User: A tyrosine set in a loop of acidic residues stands out at this site on a DUF4259 domain-containing protein.

The target sequence is: MGTWDFGPFDNDTAADWSGELNDAEPGRRVELIREALTAAANEDEYLDSDYACEAIAAAAVVASQLPGGPAITTSYGPDFLVQGGTIDLPDDLPELALQALARVAGEDSEWRDLWEDSFGKALRALEPIRAALEEAL

The starting minibinder is: SELTPEQRAVVERNRARLRTMDKEERRQLAKSELKKYRKAGDWDMYEAVRQFFRQEFERARAEREARRAAQ

Predicted starting complex, target first:
Amino acid sequence: MGTWDFGPFDNDTAADWSGELNDAEPGRRVELIREALTAAANEDEYLDSDYACEAIAAAAVVASQLPGGPAITTSYGPDFLVQGGTIDLPDDLPELALQALARVAGEDSEWRDLWEDSFGKALRALEPIRAALEEAL
Amino acid sequence: SELTPEQRAVVERNRARLRTMDKEERRQLAKSELKKYRKAGDWDMYEAVRQFFRQEFERARAEREARRAAQ
Repeated sequence: MGTWDFGPFDNDTAADWSGELNDAEPGRRVELIREALTAAANEDEYLDSDYACEAIAAAAVVASQLPGGPAITTSYGPDFLVQGGTIDLPDDLPELALQALARVAGEDSEWRDLWEDSFGKALRALEPIRAALEEAL
Repeated sequence: SELTPEQRAVVERNRARLRTMDKEERRQLAKSELKKYRKAGDWDMYEAVRQFFRQEFERARAEREARRAAQ
């Protein structure tokens, strides 16, 4: 599980998912985003960190398409978005993304547990994404 | 790939424990078992145990969804 910084794309799982999103047919991208968010939001046992990292990456994608949301500028993000492209997303995704982020940051989350003493920094790194999503509700 | 005999013994012990646990107990078991191997630095065992719990919880979720759909 390779992680090198606190950003939403600063781990191997998120970078791999970004590649999958970029390589997918445009019509399938919304489905991939929804699937990633749902897998985290609906986990009622122990949340695996791969699902958590994919959900965080998906939430970052949703937020990047909202007014005032953080742009995706890292080369580890989906190429079409890093290059300034856009994607039309259903209006229900910001709420789903917030549900996913709450689950990832909550108890019984491998992502939260692996950070240990650095959890506060990891949570702060998500705040611009969470704030943009919240404003869209 | 295949589990070592030691990994299989740990996985089978946890499978037996899960049979008698409710959802909250299962969550706490997964958390505590993963913490144990993380703190020991035994990343091979950590990964075997992590994959076991991931698969068990995916199966349990699928079964609940199938029951709901059949109603």

How do the two meet?

Advisor: Every structure here, like every gain, loss or neutral result, is a computed estimate rather than a measurement. That tyrosine, target Tyr46, lies against Ala30, Lys31 and Leu34 of the binder's second helix and Phe57 of its third. Around it, binder lysines and arginines pair with target Glu43, Asp44, Glu45, Asp48, Asp50, Asp108, Glu110 and Glu116. Each variant is compared with the parent sequence, meaning the best design so far.

User: If you tried R26H, F57I and R64N in the binder, what would you anticipate?

Advisor: A large decline in predicted binding. In the parent sequence, Arg26 forms a salt bridge with target Glu45, Arg64 bridges to Asp44 and Glu45, and Phe57 rests against Glu45 and Tyr46. The variant cannot be placed reliably on the target. Losing two positive charges and a broad ring probably undermines the hold on this loop, though no single change can be blamed.

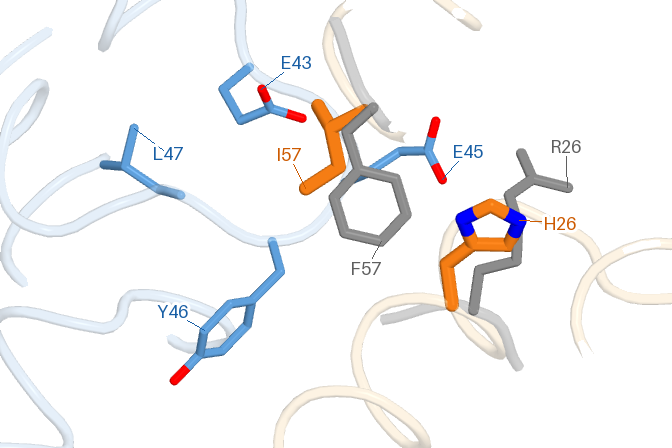
F57I and R26H overlaid on the parent pose, with old side chains gray, new ones orange, and target Glu43, Glu45 and Tyr46 blue. In every panel, a dashed line is a polar contact in that particular model; the discussion ignores those that don't recur across predictions.

User: Briefly, what is the expected effect of K23Q, R26M and K31I?

Advisor: They are expected to diminish binding greatly. The second helix gives up the salt bridges from Lys23 to target Asp44 and from Arg26 to Glu45, while a branched side chain replaces the lysine against target Tyr46. No dependable arrangement emerges, so the new contacts are unknown.

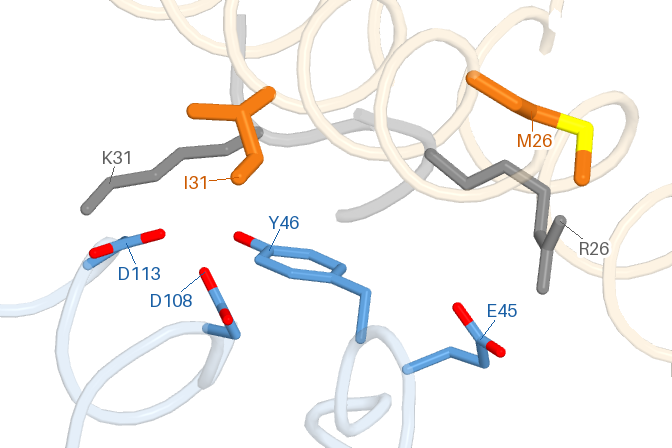
K31I and R26M with target Glu45, Tyr46, Asp108 and Asp113.

User: Does K23Q alone enhance binding?

Advisor: No, predicted binding is essentially unaltered, and the parent sequence stays. Glutamine loses the salt bridge to target Asp44 but still lies against Asp44 and Glu45. This charge seems dispensable, which points to the other changes, or the combination, in the previous variant.

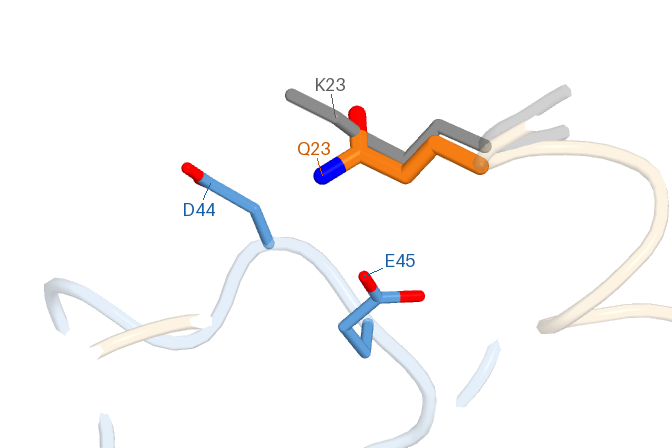
K23Q beside target Asp44 and Glu45.

User: What would you anticipate from K31E, E58L and R64K?

Advisor: A steep predicted decline, with no trustworthy placement. Binder position 31, against target Tyr46, turns negative near an acidic surface. Leucine cannot keep Glu58's hydrogen bond to target Tyr51, and lysine may not span Asp44 and Glu45 as Arg64 does. Any of these could contribute.

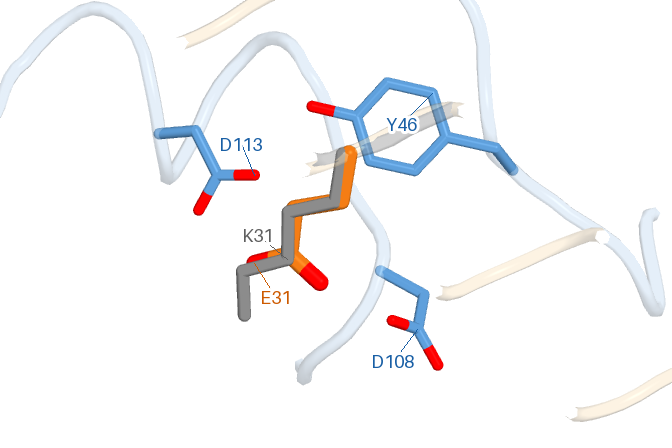
K31E overlaid on the parent pose, with target Tyr46, Asp108 and Asp113.

User: What is the expected effect of K23Q, R27K and A60I?

Advisor: They are expected to enhance binding, and this variant becomes the parent sequence. Binder Gln23 trades a salt bridge for hydrogen bonds to the side chain and backbone of target Asp44. Lys27 lacks the arginine's bond to that backbone but keeps its salt bridge to target Asp108. Ile60, on the third helix, only grazes target Glu45, as alanine does. This variant alone cannot apportion the credit.

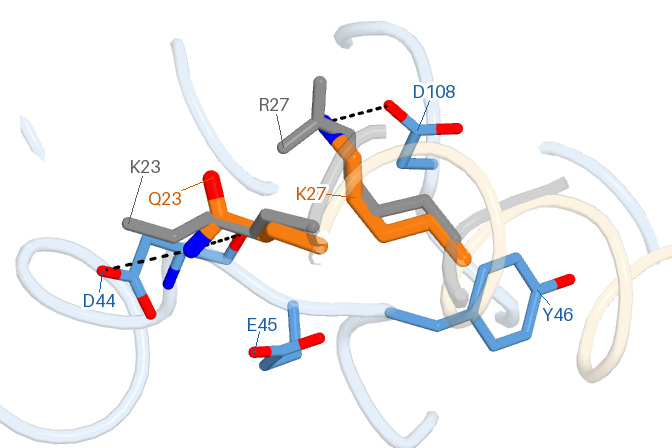
R27K and K23Q with target Asp44, Glu45, Tyr46 and Asp108.

User: Does the variant with R50Q, R54N and R64K enhance binding?

Advisor: No, it sharply reduces predicted binding and leaves the binder's position uncertain. In the parent's third helix, Arg50 pairs with target Asp48, Asp50 and Glu110, while Arg54 pairs with Asp50 and leans on Tyr51. Shorter, neutral amides probably serve this acidic cluster poorly, although R64K, facing target Asp44 and Glu45, may share the blame.

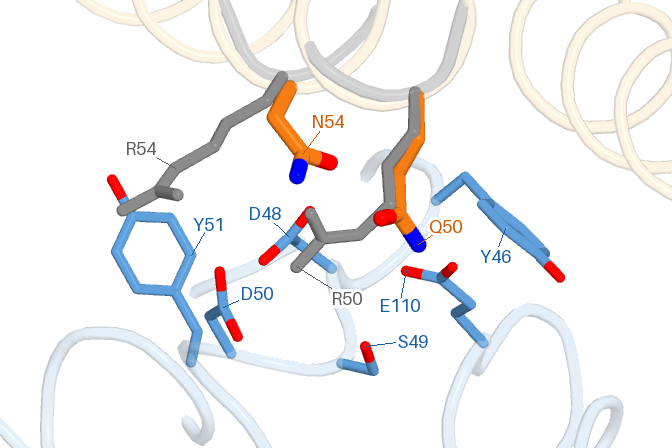
R50Q and R54N overlaid on the parent pose, with target Asp48, Asp50, Tyr51 and Glu110.

User: If you tried K31A, what would you anticipate?

Advisor: An improvement in predicted binding, so Ala31 is carried forward. Both lysine and alanine touch target Tyr46, and no new contact appears. One inference is that a methyl group suffices beside the ring, favoring the helix and avoiding the cost of restraining a long, flexible chain.

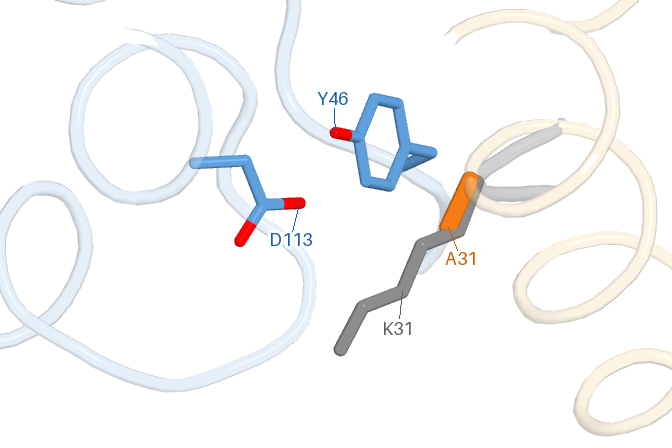
K31A with target Tyr46 and Asp113.

User: In short, what should Q23R, A30S and E58F do?

Advisor: They are expected to diminish binding severely, and no reliable complex is found. The changes replace Gln23, which hydrogen-bonds to target Asp44, put a polar hydroxyl where Ala30 meets target Tyr46, and remove Glu58's hydrogen bond to target Tyr51. Their separate costs are unresolved.

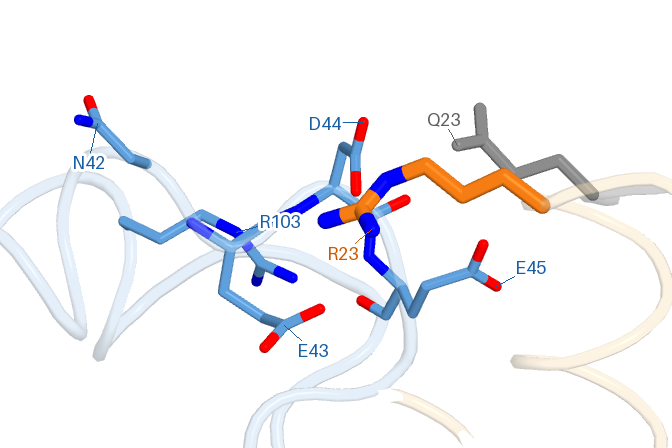
Q23R overlaid on the parent pose, with target Glu43, Asp44, Glu45 and Arg103.

User: Do K27H, A30L and R54V enhance binding?

Advisor: No, modelled binding falls a long way, with no settled pose to inspect. Histidine is a poor substitute for Lys27's charge at target Asp108, and valine cannot reproduce Arg54's salt bridges to Asp48 and Asp50. Leucine may also crowd target Tyr46 where Ala30 fits.

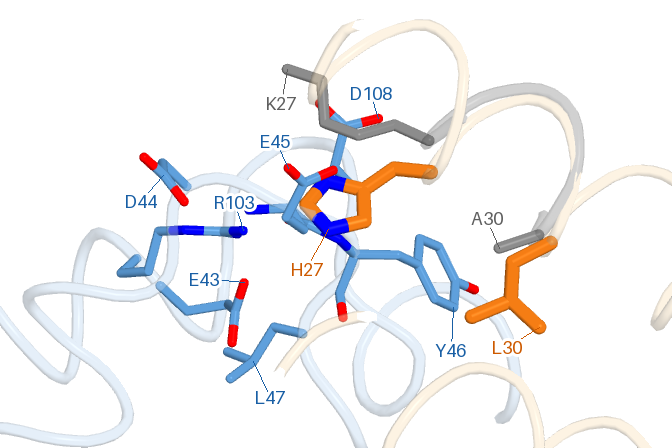
K27H and A30L overlaid on the parent pose, with target Glu45, Tyr46 and Asp108.

User: What outcome would you anticipate for R19L?

Advisor: Essentially no change in predicted binding, so Arg19 stays. This position is on the binder's first helix, and neither side chain makes lasting contact with the target.

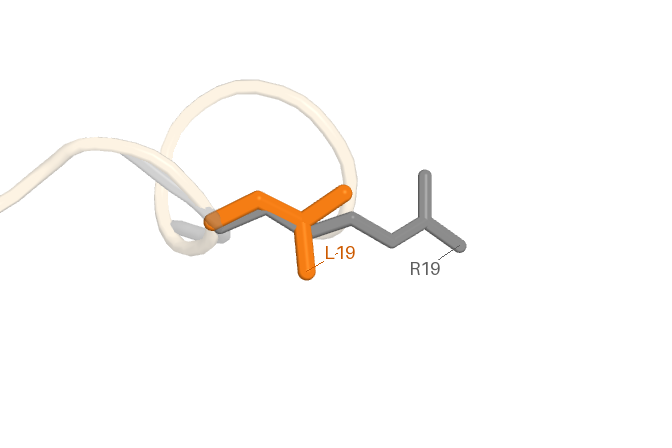
R19L, with no target residue near enough to draw.

User: What is the expected effect of K27R, K39E and I60F?

Advisor: They are expected to diminish binding. Binder Arg27 regains the hydrogen bond to the backbone of target Asp44, but Glu39 loses the salt bridge to Glu116, and Phe60 still only brushes Glu45. Reversing a charge near an acidic target is a plausible cost, though it is not isolated here.

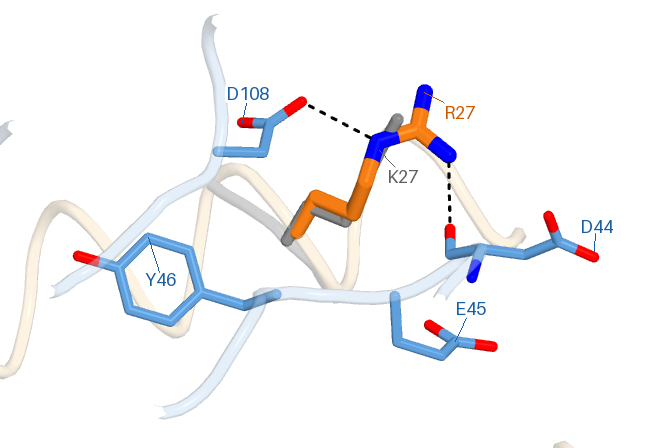
K27R with target Asp44, Glu45, Tyr46 and Asp108.

User: Does K39Q enhance binding?

Advisor: No, predicted binding is about the same, and Lys39 is retained. Glutamine at this second-helix position also loses the salt bridge to target Glu116. That loss alone is therefore unlikely to explain the previous decline, which may reflect the added negative charge or the accompanying changes.

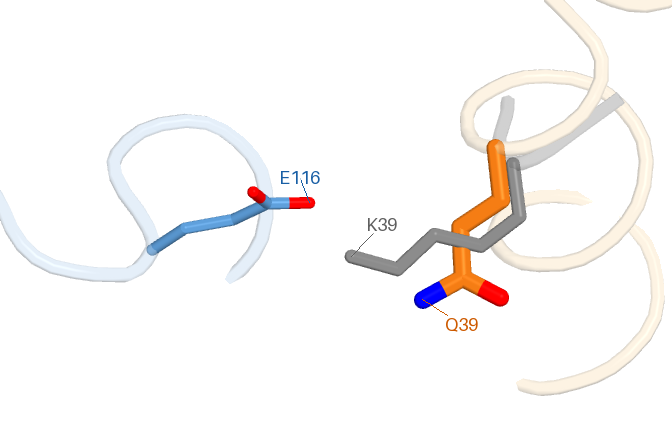
K39Q with target Glu116.

User: If you tried I60A, what would you anticipate?

Advisor: A decline in predicted binding, which supports keeping Ile60. Either residue makes only glancing contact with target Glu45, so direct contacts do not explain it. Elsewhere, binder Gln23 loses its hydrogen bond to the backbone of target Asp44, while binder Glu58 gains packing against Tyr51. Isoleucine may help indirectly, by influencing how the helices sit.

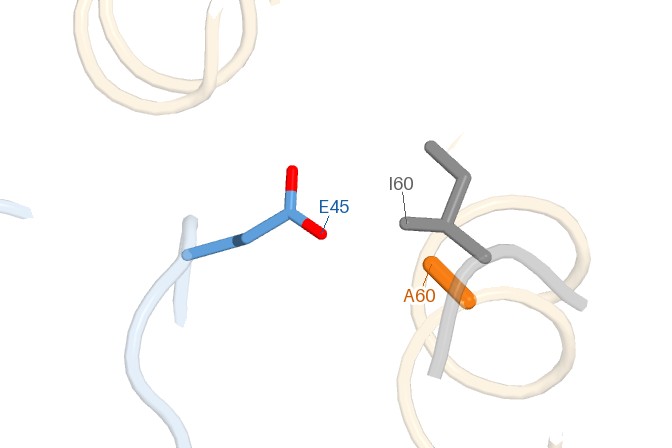
I60A with target Glu45.

User: What should I expect from Q23K, A31Y and R68E?

Advisor: Much weaker predicted binding. Lys23 exchanges glutamine's hydrogen bonds and packing for a salt bridge to target Asp44. Tyr31 reaches target Asp113 as well as Tyr46, and position 68 has no stable contact either way. Binder Glu24 even leaves the like-charged target Asp108. These contacts do not readily explain so large a drop, though bulk at position 31 may contribute.

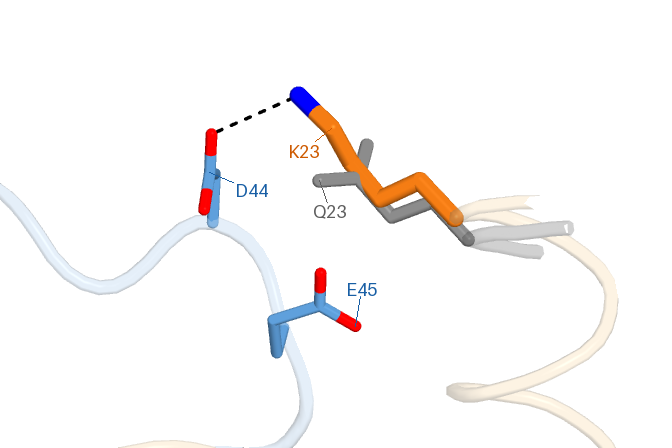
Q23K beside target Asp44 and Glu45.

User: Does combining Q23K, A31K and R67E enhance binding?

Advisor: No, it reduces predicted binding. Lys23 again swaps hydrogen bonds for a salt bridge to target Asp44, Lys31 still touches target Tyr46, and neither residue at position 67 engages the target steadily. Undoing the favorable K31A probably accounts for some of the loss.

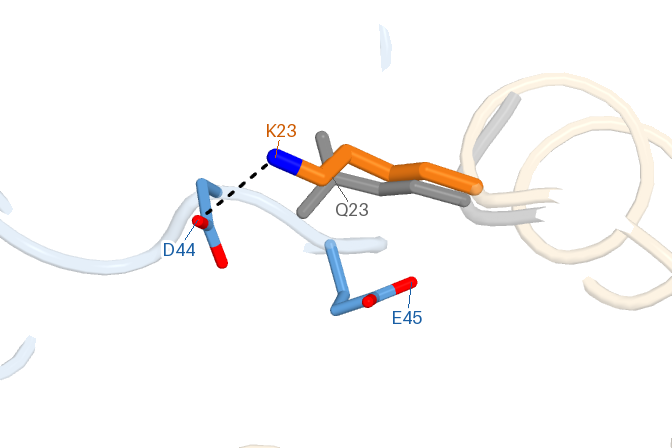
Q23K with target Asp44 and Glu45.

User: What would you anticipate from M21A, E25Q and Q51L?

Advisor: A predicted improvement, and all three enter the parent sequence. Binder position 21 lies in a loop, 25 in the second helix and 51 in the third, and none holds a persistent target contact before or after. Binder Gln23 actually loses its packing and side-chain hydrogen bond with target Asp44, and Arg50 its salt bridge to Glu110. The contacts do not explain the gain; a steadier fold or one less negative charge might.

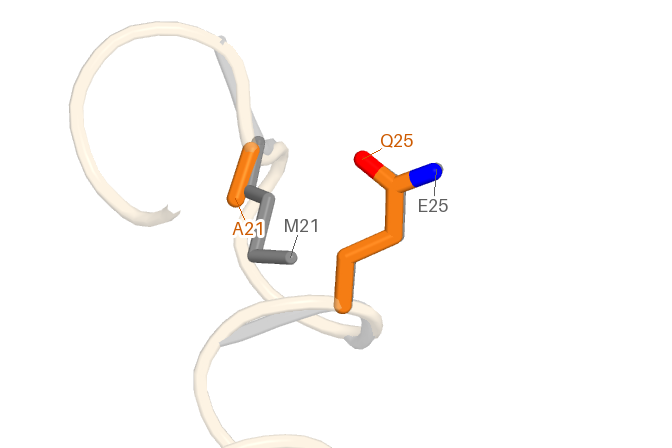
M21A and E25Q, with no target residue near enough to draw.

User: Which design is best overall?

Advisor: That variant, which carries M21A, K23Q, E25Q, R27K, K31A, Q51L and A60I. It is predicted to bind far better than the starting design, with a confidently modelled interface.

Its sequence is: SELTPEQRAVVERNRARLRTADQEQRKQLAASELKKYRKAGDWDMYEAVRLFFRQEFERIRAEREARRAAQ

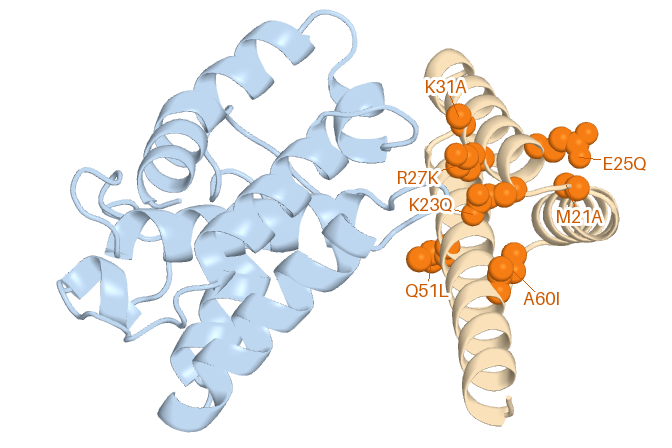
The final complex, with the target pale blue, the binder pale orange, and side chains that differ from the start as orange spheres.

User: What does this target want from a binder?

Advisor: The predictions favor a nonpolar patch for target Tyr46, surrounded by positive charge. Binder Ala30, Ala31, Leu34 and Phe57 form the patch, with alanine preferred to lysine at position 31. Binder Arg50 and Arg54 meet target Asp48 and Asp50, while binder Arg26, Lys27, Arg61 and Arg64 pair with target Glu45, Asp108, Glu43 and Asp44, respectively. Binder Gln23 and Glu58 add hydrogen bonds to the acidic loop and Tyr51, and isoleucine is favored over alanine at position 60 despite its slight contact.

Some salt bridges appear optional, since glutamine can replace lysine at binder position 23 or 39. The predictions argue against stripping the arginines at 26, 50 and 54, putting bulky groups at 30 or 31, making 58 hydrophobic, or adding acidic residues. Those warnings come from variants with several changes, so each is less certain on its own.